Researcher: What surface does this minibinder cover on its target, a DUF4174 domain-containing protein from Rhodobacterales?

Modeller: It lies across several loops and the start of a helix, where a tryptophan, a proline and a methionine offer nonpolar surface among charged side chains. The structures we discuss, and every gain, loss or lack of effect, are computed rather than measured.

Researcher: The target sequence is: MKNFTKIVLACGAALSALTLSQAQAADRVGEALAPDMATLERYRWQARPVLIFAPSPEDPSYRAATAQLAALRDGLAERDIVVLVDTDPDAGGALRDRLGAEGFEMLLVGKDGGVKMRAGEVIAPETLFATIDRMPMRQREMQE

The starting binder, 74 residues long, is: GEIEIDVIIIDDDTVLVNVEGVTRRYNVLKKEFEDLLKELDKKHPKSKVTIKDLRTGKTKTETIELEAFVSLFL

The predicted pose of the binder on its target:
């Protein structure tokens, strides 16, 4: 039987590492959209942008979406997903204006720059992955 | 420059692509086809693609922008 002291030390160390790792992961799951970024051309053929627009950084759907994505970083990286966020409508972001985003919106953009999904609610990562995994380019990528 | 691009769909994975009179056979799930699409997208983005679909026994022909054609695979 393991004694209480060994269990407490292991749990304490794991909790501290997990807490720090979770904070670092949440901070890194979304890069802010620069307000002057008017196109996604830099991502064409390179990445699949997931765009998240929200009315504030405190928006519950924004926080839920980024937390769900942060839990699946390996799945994001495998599919070349980049998460781009705009939580400040007052900044006048060019992509927000071009797309006509209002409130909370979440979009999947293909490597062609085309919008593949758009919703006013959180899109589950499993739905994003299933949608991407049906794309012919993704099927080719998985064979390499 | 704009060029002529003709595509014949033989089956679900197989196309014949004619670029300026030179016809090559491609499997759309292979890197060679992706490399072709990248080259056309970079060098001839304003071109149109004429597609003849032979899969159903009834020939369907359509002309679309290269951008729209590329988007079918991405």
């Amino acid at each position: 039987m393991k004694n209480f002291t060994k269990i407490v030390l292991a749990c304490g160390a794991a909790l501290s590492a997990l807490t720090l790792s979770q904070a670092q992961a949440a901070d890194r799951v979304g890069e802010a959209l620069a307000p002057d970024m008017a196109t996604l051309e830099r991502y064409r053929w390179q990445a699949r942008p997931v765009l998240i627009f929200a009315p504030s950084p405190e928006d519950p759907s924004y926080r839920a979406a980024t937390a769900q994505l942060a839990a699946l970083r390996d799945g994001l990286a495998e599919r070349d997903i980049v998460v781009l966020v705009d939580t400040d409508p007052d900044a006048g972001g060019a992509l927000r204006d071009r797309l006509g985003a209002e409130g909370f919106e979440m979009l999947l953009v293909g490597k062609d720059g085309g919008v593949k999904m758009r919703a006013g609610e959180v899109i589950a990562p499993e739905t994003l992955f299933a949608t991407i995994d049906r794309m012919p380019m993704r099927q080719r990528e998985m064979q390499e | 420059g704009e060029i002529e691009i003709d595509v014949i769909i033989i089956d679900d994975d197989t196309v014949l692509v004619n670029v300026e009179g030179v016809t090559r056979r491609y499997n759309v799930l292979k890197k060679e086809f992706e490399d072709l699409l990248k080259e056309l997208d970079k060098k001839h983005p304003k071109s149109k693609v004429t597609i003849k679909d032979l899969r159903t026994g009834k020939t369907k022909t359509e002309t679309i922008e290269l951008e729209a054609f590329v988007s079918l695979f991405l």

Call the best design so far the template. What happens when binder Leu74 changes to Phe?

Modeller: Leu74 ends the chain, resting against the target's Trp45, Lys111, Asp112 and Met137. The variant ranks far better and becomes the template. Phe74 keeps these contacts except Lys111, and its broad ring probably fills the space between tryptophan and methionine better. Other shifts may contribute: binder Ser71 gains hydrogen bonds to target Lys116, while target Trp45 loses its hydrogen bond with binder Asp41 and its packing with binder Val70.

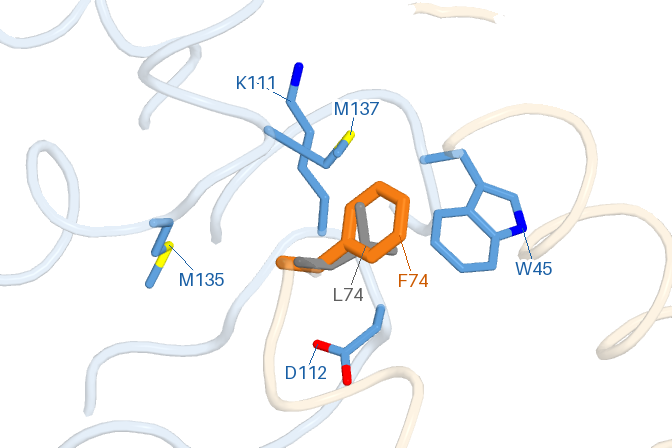
Leu74 to Phe near target Trp45, Asp112 and Met137, with the old side chain gray, the new one orange and target residues blue. Each close-up shows one of several predicted models, with close polar atoms joined by dashes; the description keeps to bonds found in a majority of the models.

Researcher: What about Asp41 to Asn, in the binder's first helix?

Modeller: Asp41 forms a salt bridge with target Arg44 and lies against Trp45. Predicted binding is reduced, so the template stands. Asn is similar in size but neutral, and only grazes both residues. It seems to give up the salt bridge with nothing in return.

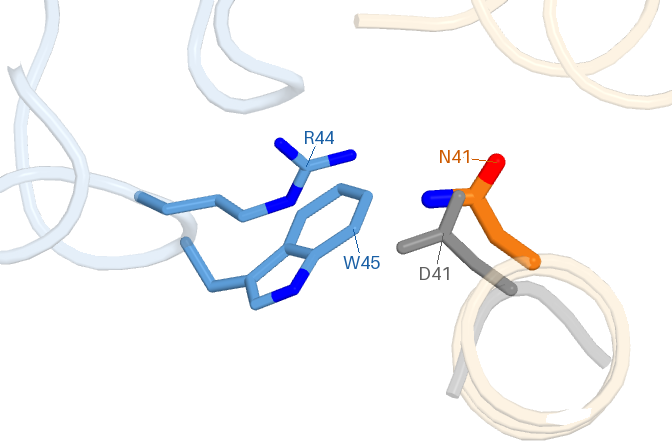
Asp41 to Asn, beside target Arg44 and Trp45.

Researcher: And binder Leu29 to Gly?

Modeller: Leu29 reaches from a loop to cover target Pro136. This variant is a far poorer predicted binder. It has no reliable placement on the target, so its contacts are unknown. Glycine removes the nonpolar side chain and can loosen a loop, and either could be responsible.

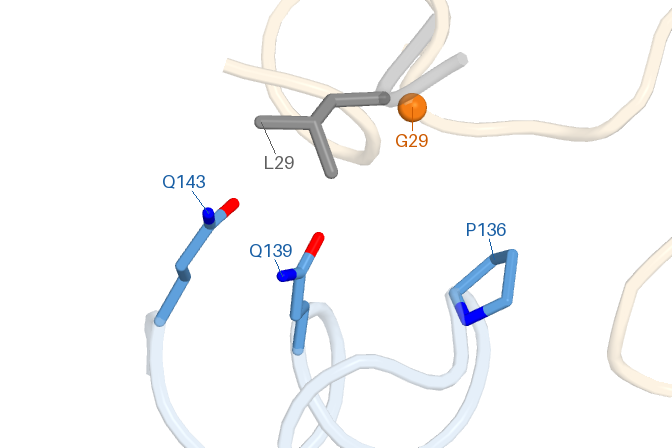
Leu29 to Gly, with target Pro136, Gln139 and Gln143.

Researcher: Suppose we change Leu29 to Phe instead.

Modeller: With an aromatic ring replacing the leucine on target Pro136, predicted binding is essentially unchanged, and Leu stays. Phe29 still covers the proline and also reaches Gln139, while binder Phe74 gains a backbone hydrogen bond with target Lys111. Apparently either hydrophobic side chain serves, and the extra contacts add little.

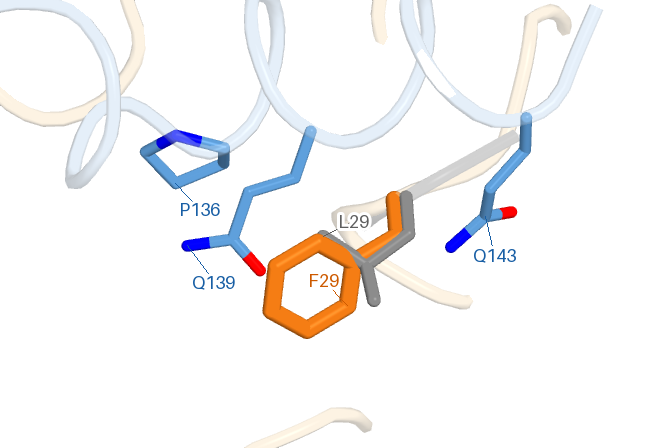
Leu29 to Phe, with target Pro136, Gln139 and Gln143.

Researcher: Next door in the binder's loop, how does Lys30 to Tyr fare?

Modeller: Lys30 makes only glancing contact with target Arg140. The variant ranks worse and is set aside. Tyrosine hardly touches that arginine either, so the contacts do not explain the loss.

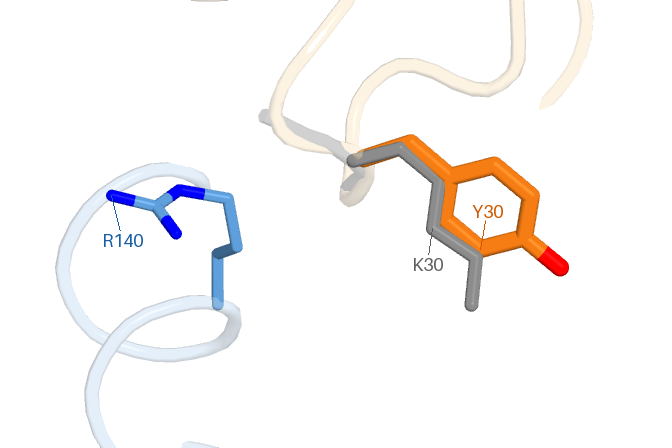
Lys30 to Tyr, near target Arg140.

Researcher: What does Val70 to Leu do in the binder's second helix?

Modeller: In the template, Val70 just brushes target Trp45 and Asp112. The variant ranks about the same, so Val remains. The longer leucine settles against Trp45, but binder Ser71 loses its backbone hydrogen bond to target Lys116. The two effects may cancel.

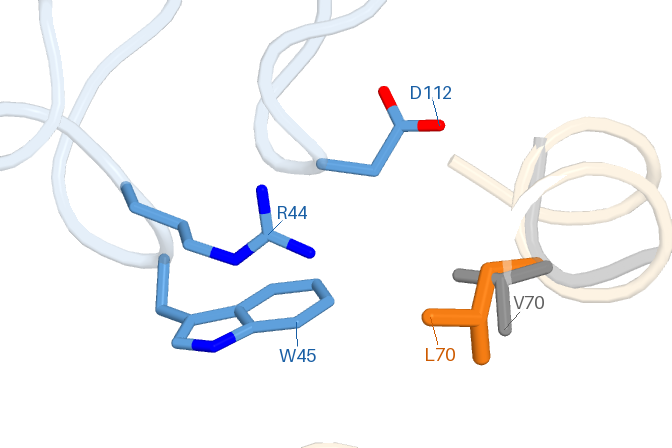
Val70 to Leu, with target Arg44, Trp45 and Asp112.

Researcher: And binder Lys38 to Trp?

Modeller: Lys38, in the first helix, lies against target Trp45. The change is predicted to destabilize the complex greatly, and is dropped. The binding geometry is too uncertain to read contacts from. Lysine's slim, flexible hydrocarbon stretch can lie along an aromatic ring, and a rigid, bulky tryptophan may not fit that space.

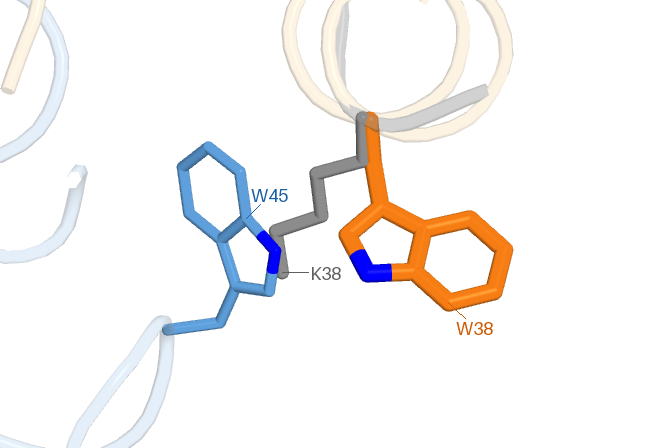
Lys38 to Trp beside target Trp45, with the variant superimposed on the template's pose.

Researcher: What if we reverse a charge, with binder Lys30 to Glu?

Modeller: That lysine sits at the fringe of target Arg140. The change is expected to reduce affinity, so Lys stays. Although glutamate can pair with arginine, Glu30 scarcely reaches it and forms no salt bridge. Again the contacts offer no explanation.

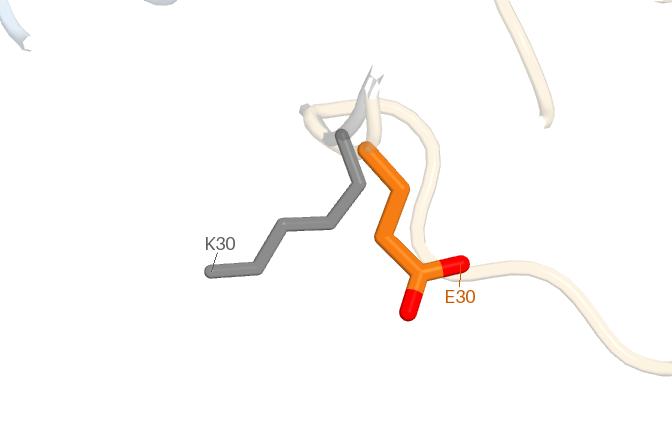
Lys30 to Glu, with the template superimposed on the variant's pose and no target residue near enough to show.

Researcher: How about binder Val70 to Ser?

Modeller: Val70 has only its light contacts with target Trp45 and Asp112. The variant ranks far worse and is discarded, with no dependable bound arrangement to inspect. Since leucine is tolerated and serine is not, the position probably needs nonpolar bulk, perhaps to support the binder's own fold as well as the interface.

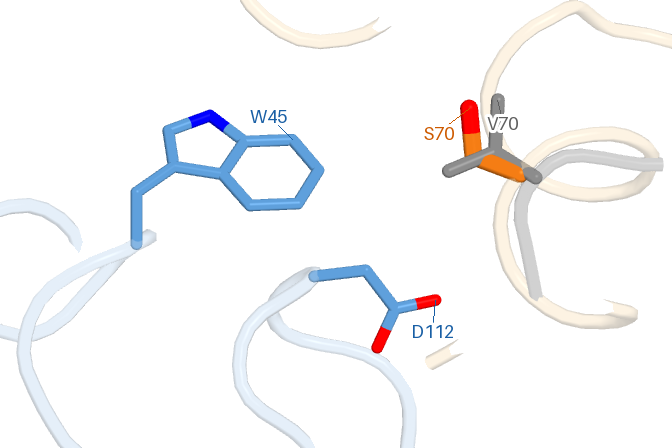
Val70 to Ser, with target Trp45 and Asp112.

Researcher: What comes of Glu34 to Asp, in the binder's first helix?

Modeller: Glu34 runs alongside target Met137 and forms a salt bridge with Arg140. Predicted binding is sharply reduced, and Glu is retained. Asp34 keeps the salt bridge and rests against Arg140, but, being one carbon shorter, loses Met137. That suggests reach matters here as well as charge.

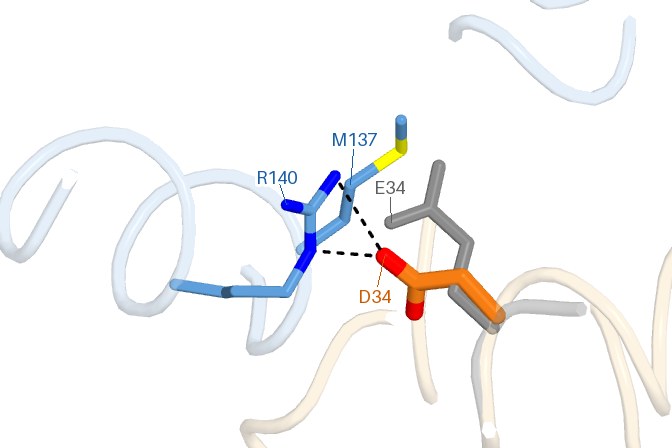
Glu34 to Asp, beside target Met137 and Arg140.

Researcher: And binder Leu29 to Gln?

Modeller: This puts a polar side chain where leucine covers target Pro136. The variant is a poorer predicted binder and is not kept. Gln29 touches Pro136 and Gln139, and hydrogen bonds to the target's Gln139 and Gln143. Surface hydrogen bonds compete with water, so they probably repay less than covering the proline with a hydrophobic group.

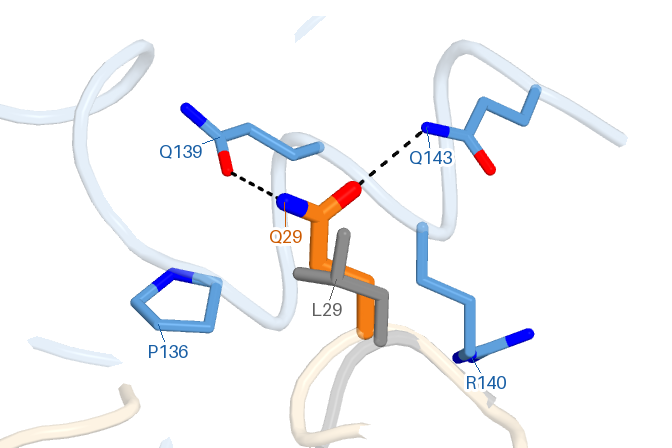
Leu29 to Gln, with target Pro136, Gln139, Arg140 and Gln143.

Researcher: What about binder Asp41 to Tyr?

Modeller: Asp41 still has its salt bridge to target Arg44 and its contact with Trp45. The change is expected to enhance affinity, and Tyr41 joins Phe74 in the template. Tyrosine hydrogen bonds to Arg44 and lies against both Arg44 and Trp45, while binder Phe74 gains a backbone hydrogen bond with target Lys111. Unlike asparagine, it appears to more than make up for the lost charge by combining a broad ring with a polar tip.

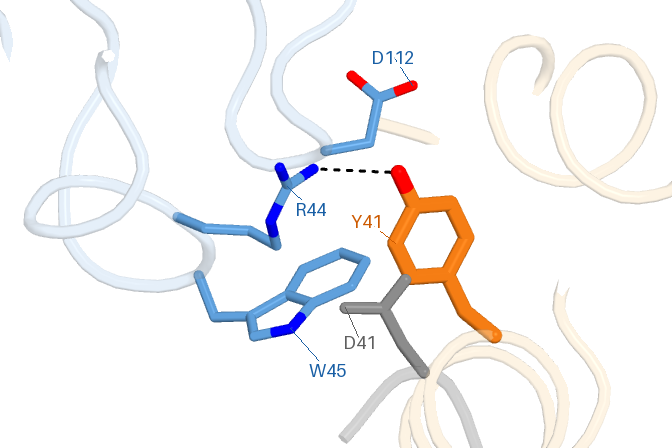
Asp41 to Tyr, with target Arg44, Trp45 and Asp112.

Researcher: How does binder Glu67 to Ala compare with that template?

Modeller: Glu67, in the second helix, only skims target Asp112. Predicted binding is about unchanged, and the template keeps Glu. Alanine's contact is just as marginal, so this side chain seems to contribute little.

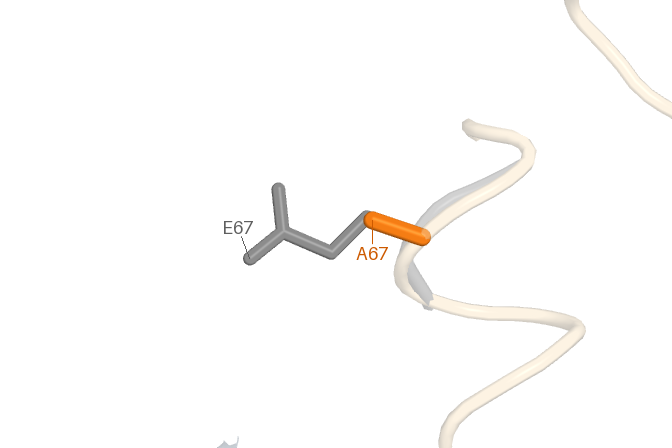
Glu67 to Ala, with no target residue near enough to show.

Researcher: And binder Glu34 to Gln?

Modeller: Glu34 touches target Met137 and pairs with Arg140, and glutamine offers the same length without the charge. The variant ranks far worse, so Glu stays. Gln34 contacts both residues and hydrogen bonds to Arg140 and the backbone of target Pro136, but the salt bridge is gone. Taken with the aspartate variant, this implies the position needs length and negative charge together.

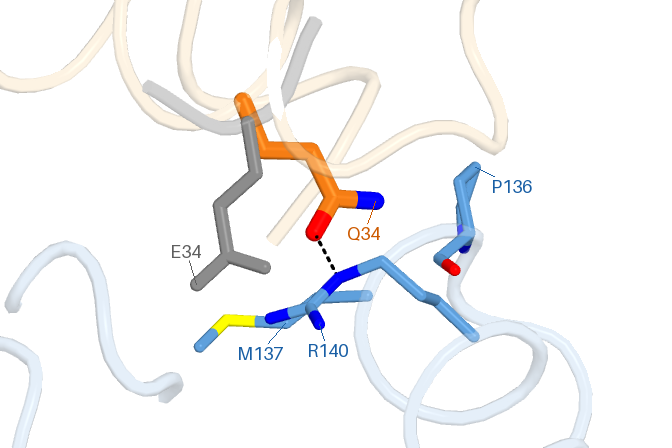
Glu34 to Gln, with target Pro136, Met137 and Arg140.

Researcher: What does Leu29 to Gln do now that the binder carries Tyr41?

Modeller: Leu29 still sits on target Pro136. The change is again predicted to destabilize the complex, and is left out. This time Gln29 hydrogen bonds to target Gln139 without covering the proline, and binder Phe74 loses its backbone bond with target Lys111. Both backgrounds point to a preference for a hydrophobic residue here.

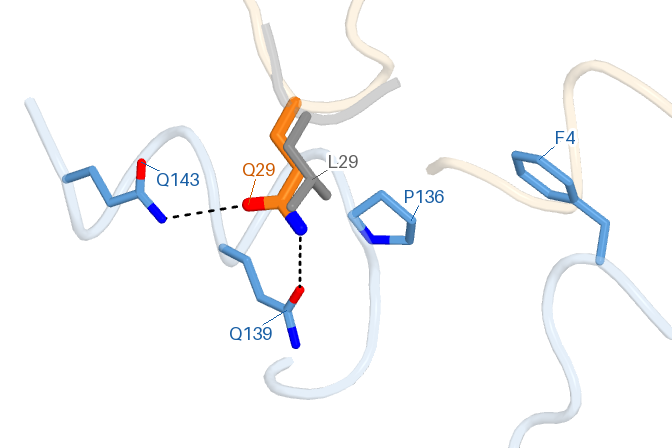
Leu29 to Gln, with target Phe4, Pro136, Gln139 and Gln143.

Researcher: What about Ser71 to Phe, in the binder's second helix?

Modeller: Ser71 holds target Lys116 through side-chain and backbone hydrogen bonds. Predicted binding is improved, and the variant becomes the template. Phe71 keeps the backbone bond and spreads over target Gly114, Val115 and Lys116, while binder Glu34 gains packing against target Arg140. The newly covered surface likely outweighs the lost side-chain bond.

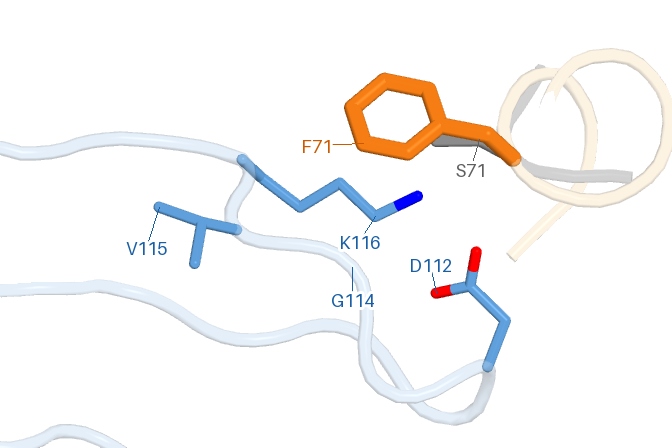
Ser71 to Phe, with target Asp112, Gly114, Val115 and Lys116.

Researcher: Which design ranks best overall?

Modeller: The one combining Leu74 to Phe, Asp41 to Tyr and Ser71 to Phe. It ranks far better than the start, and its interface is predicted with confidence.

Its sequence is: GEIEIDVIIIDDDTVLVNVEGVTRRYNVLKKEFEDLLKELYKKHPKSKVTIKDLRTGKTKTETIELEAFVFLFF

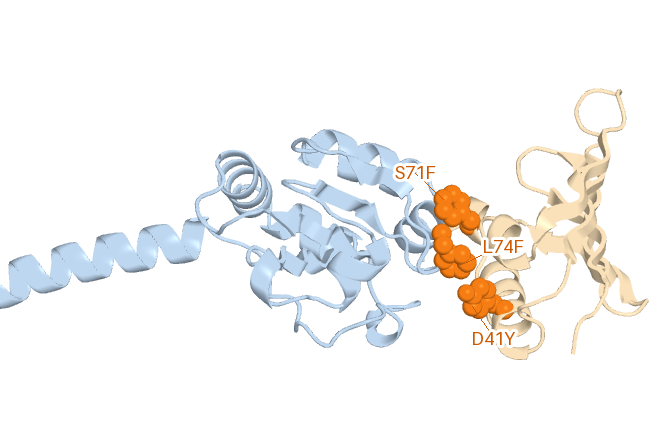
The whole final complex, with the target pale blue, the binder pale orange and side chains that differ from the start as orange spheres.

Researcher: So what does this target want from a binder?

Modeller: The predictions favor aromatic side chains at three binder positions: Phe74 against the target's Trp45 and Met137, Tyr41 against its Arg44 and Trp45, and Phe71 across its Gly114 to Lys116. They also favor a hydrophobic Leu or Phe at binder position 29 to cover target Pro136, and Glu at 34 to reach target Met137 while pairing with Arg140. Around target Trp45, they prefer the binder's slender Lys38 and a nonpolar Val or Leu at 70. Binder Phe73, which no variant changes, adds contact with target Pro136 and a backbone hydrogen bond to Met137.

On the binder, the predictions argue against Gly or Gln at 29, shortening or neutralizing Glu34, Trp at 38, Asn at 41 and Ser at 70. They also prefer Lys30 to Tyr or Glu, for unclear reasons. Across these variants, extra hydrogen bonds do not make up for losing the hydrophobic cover on target Pro136 or the salt bridge to Arg140.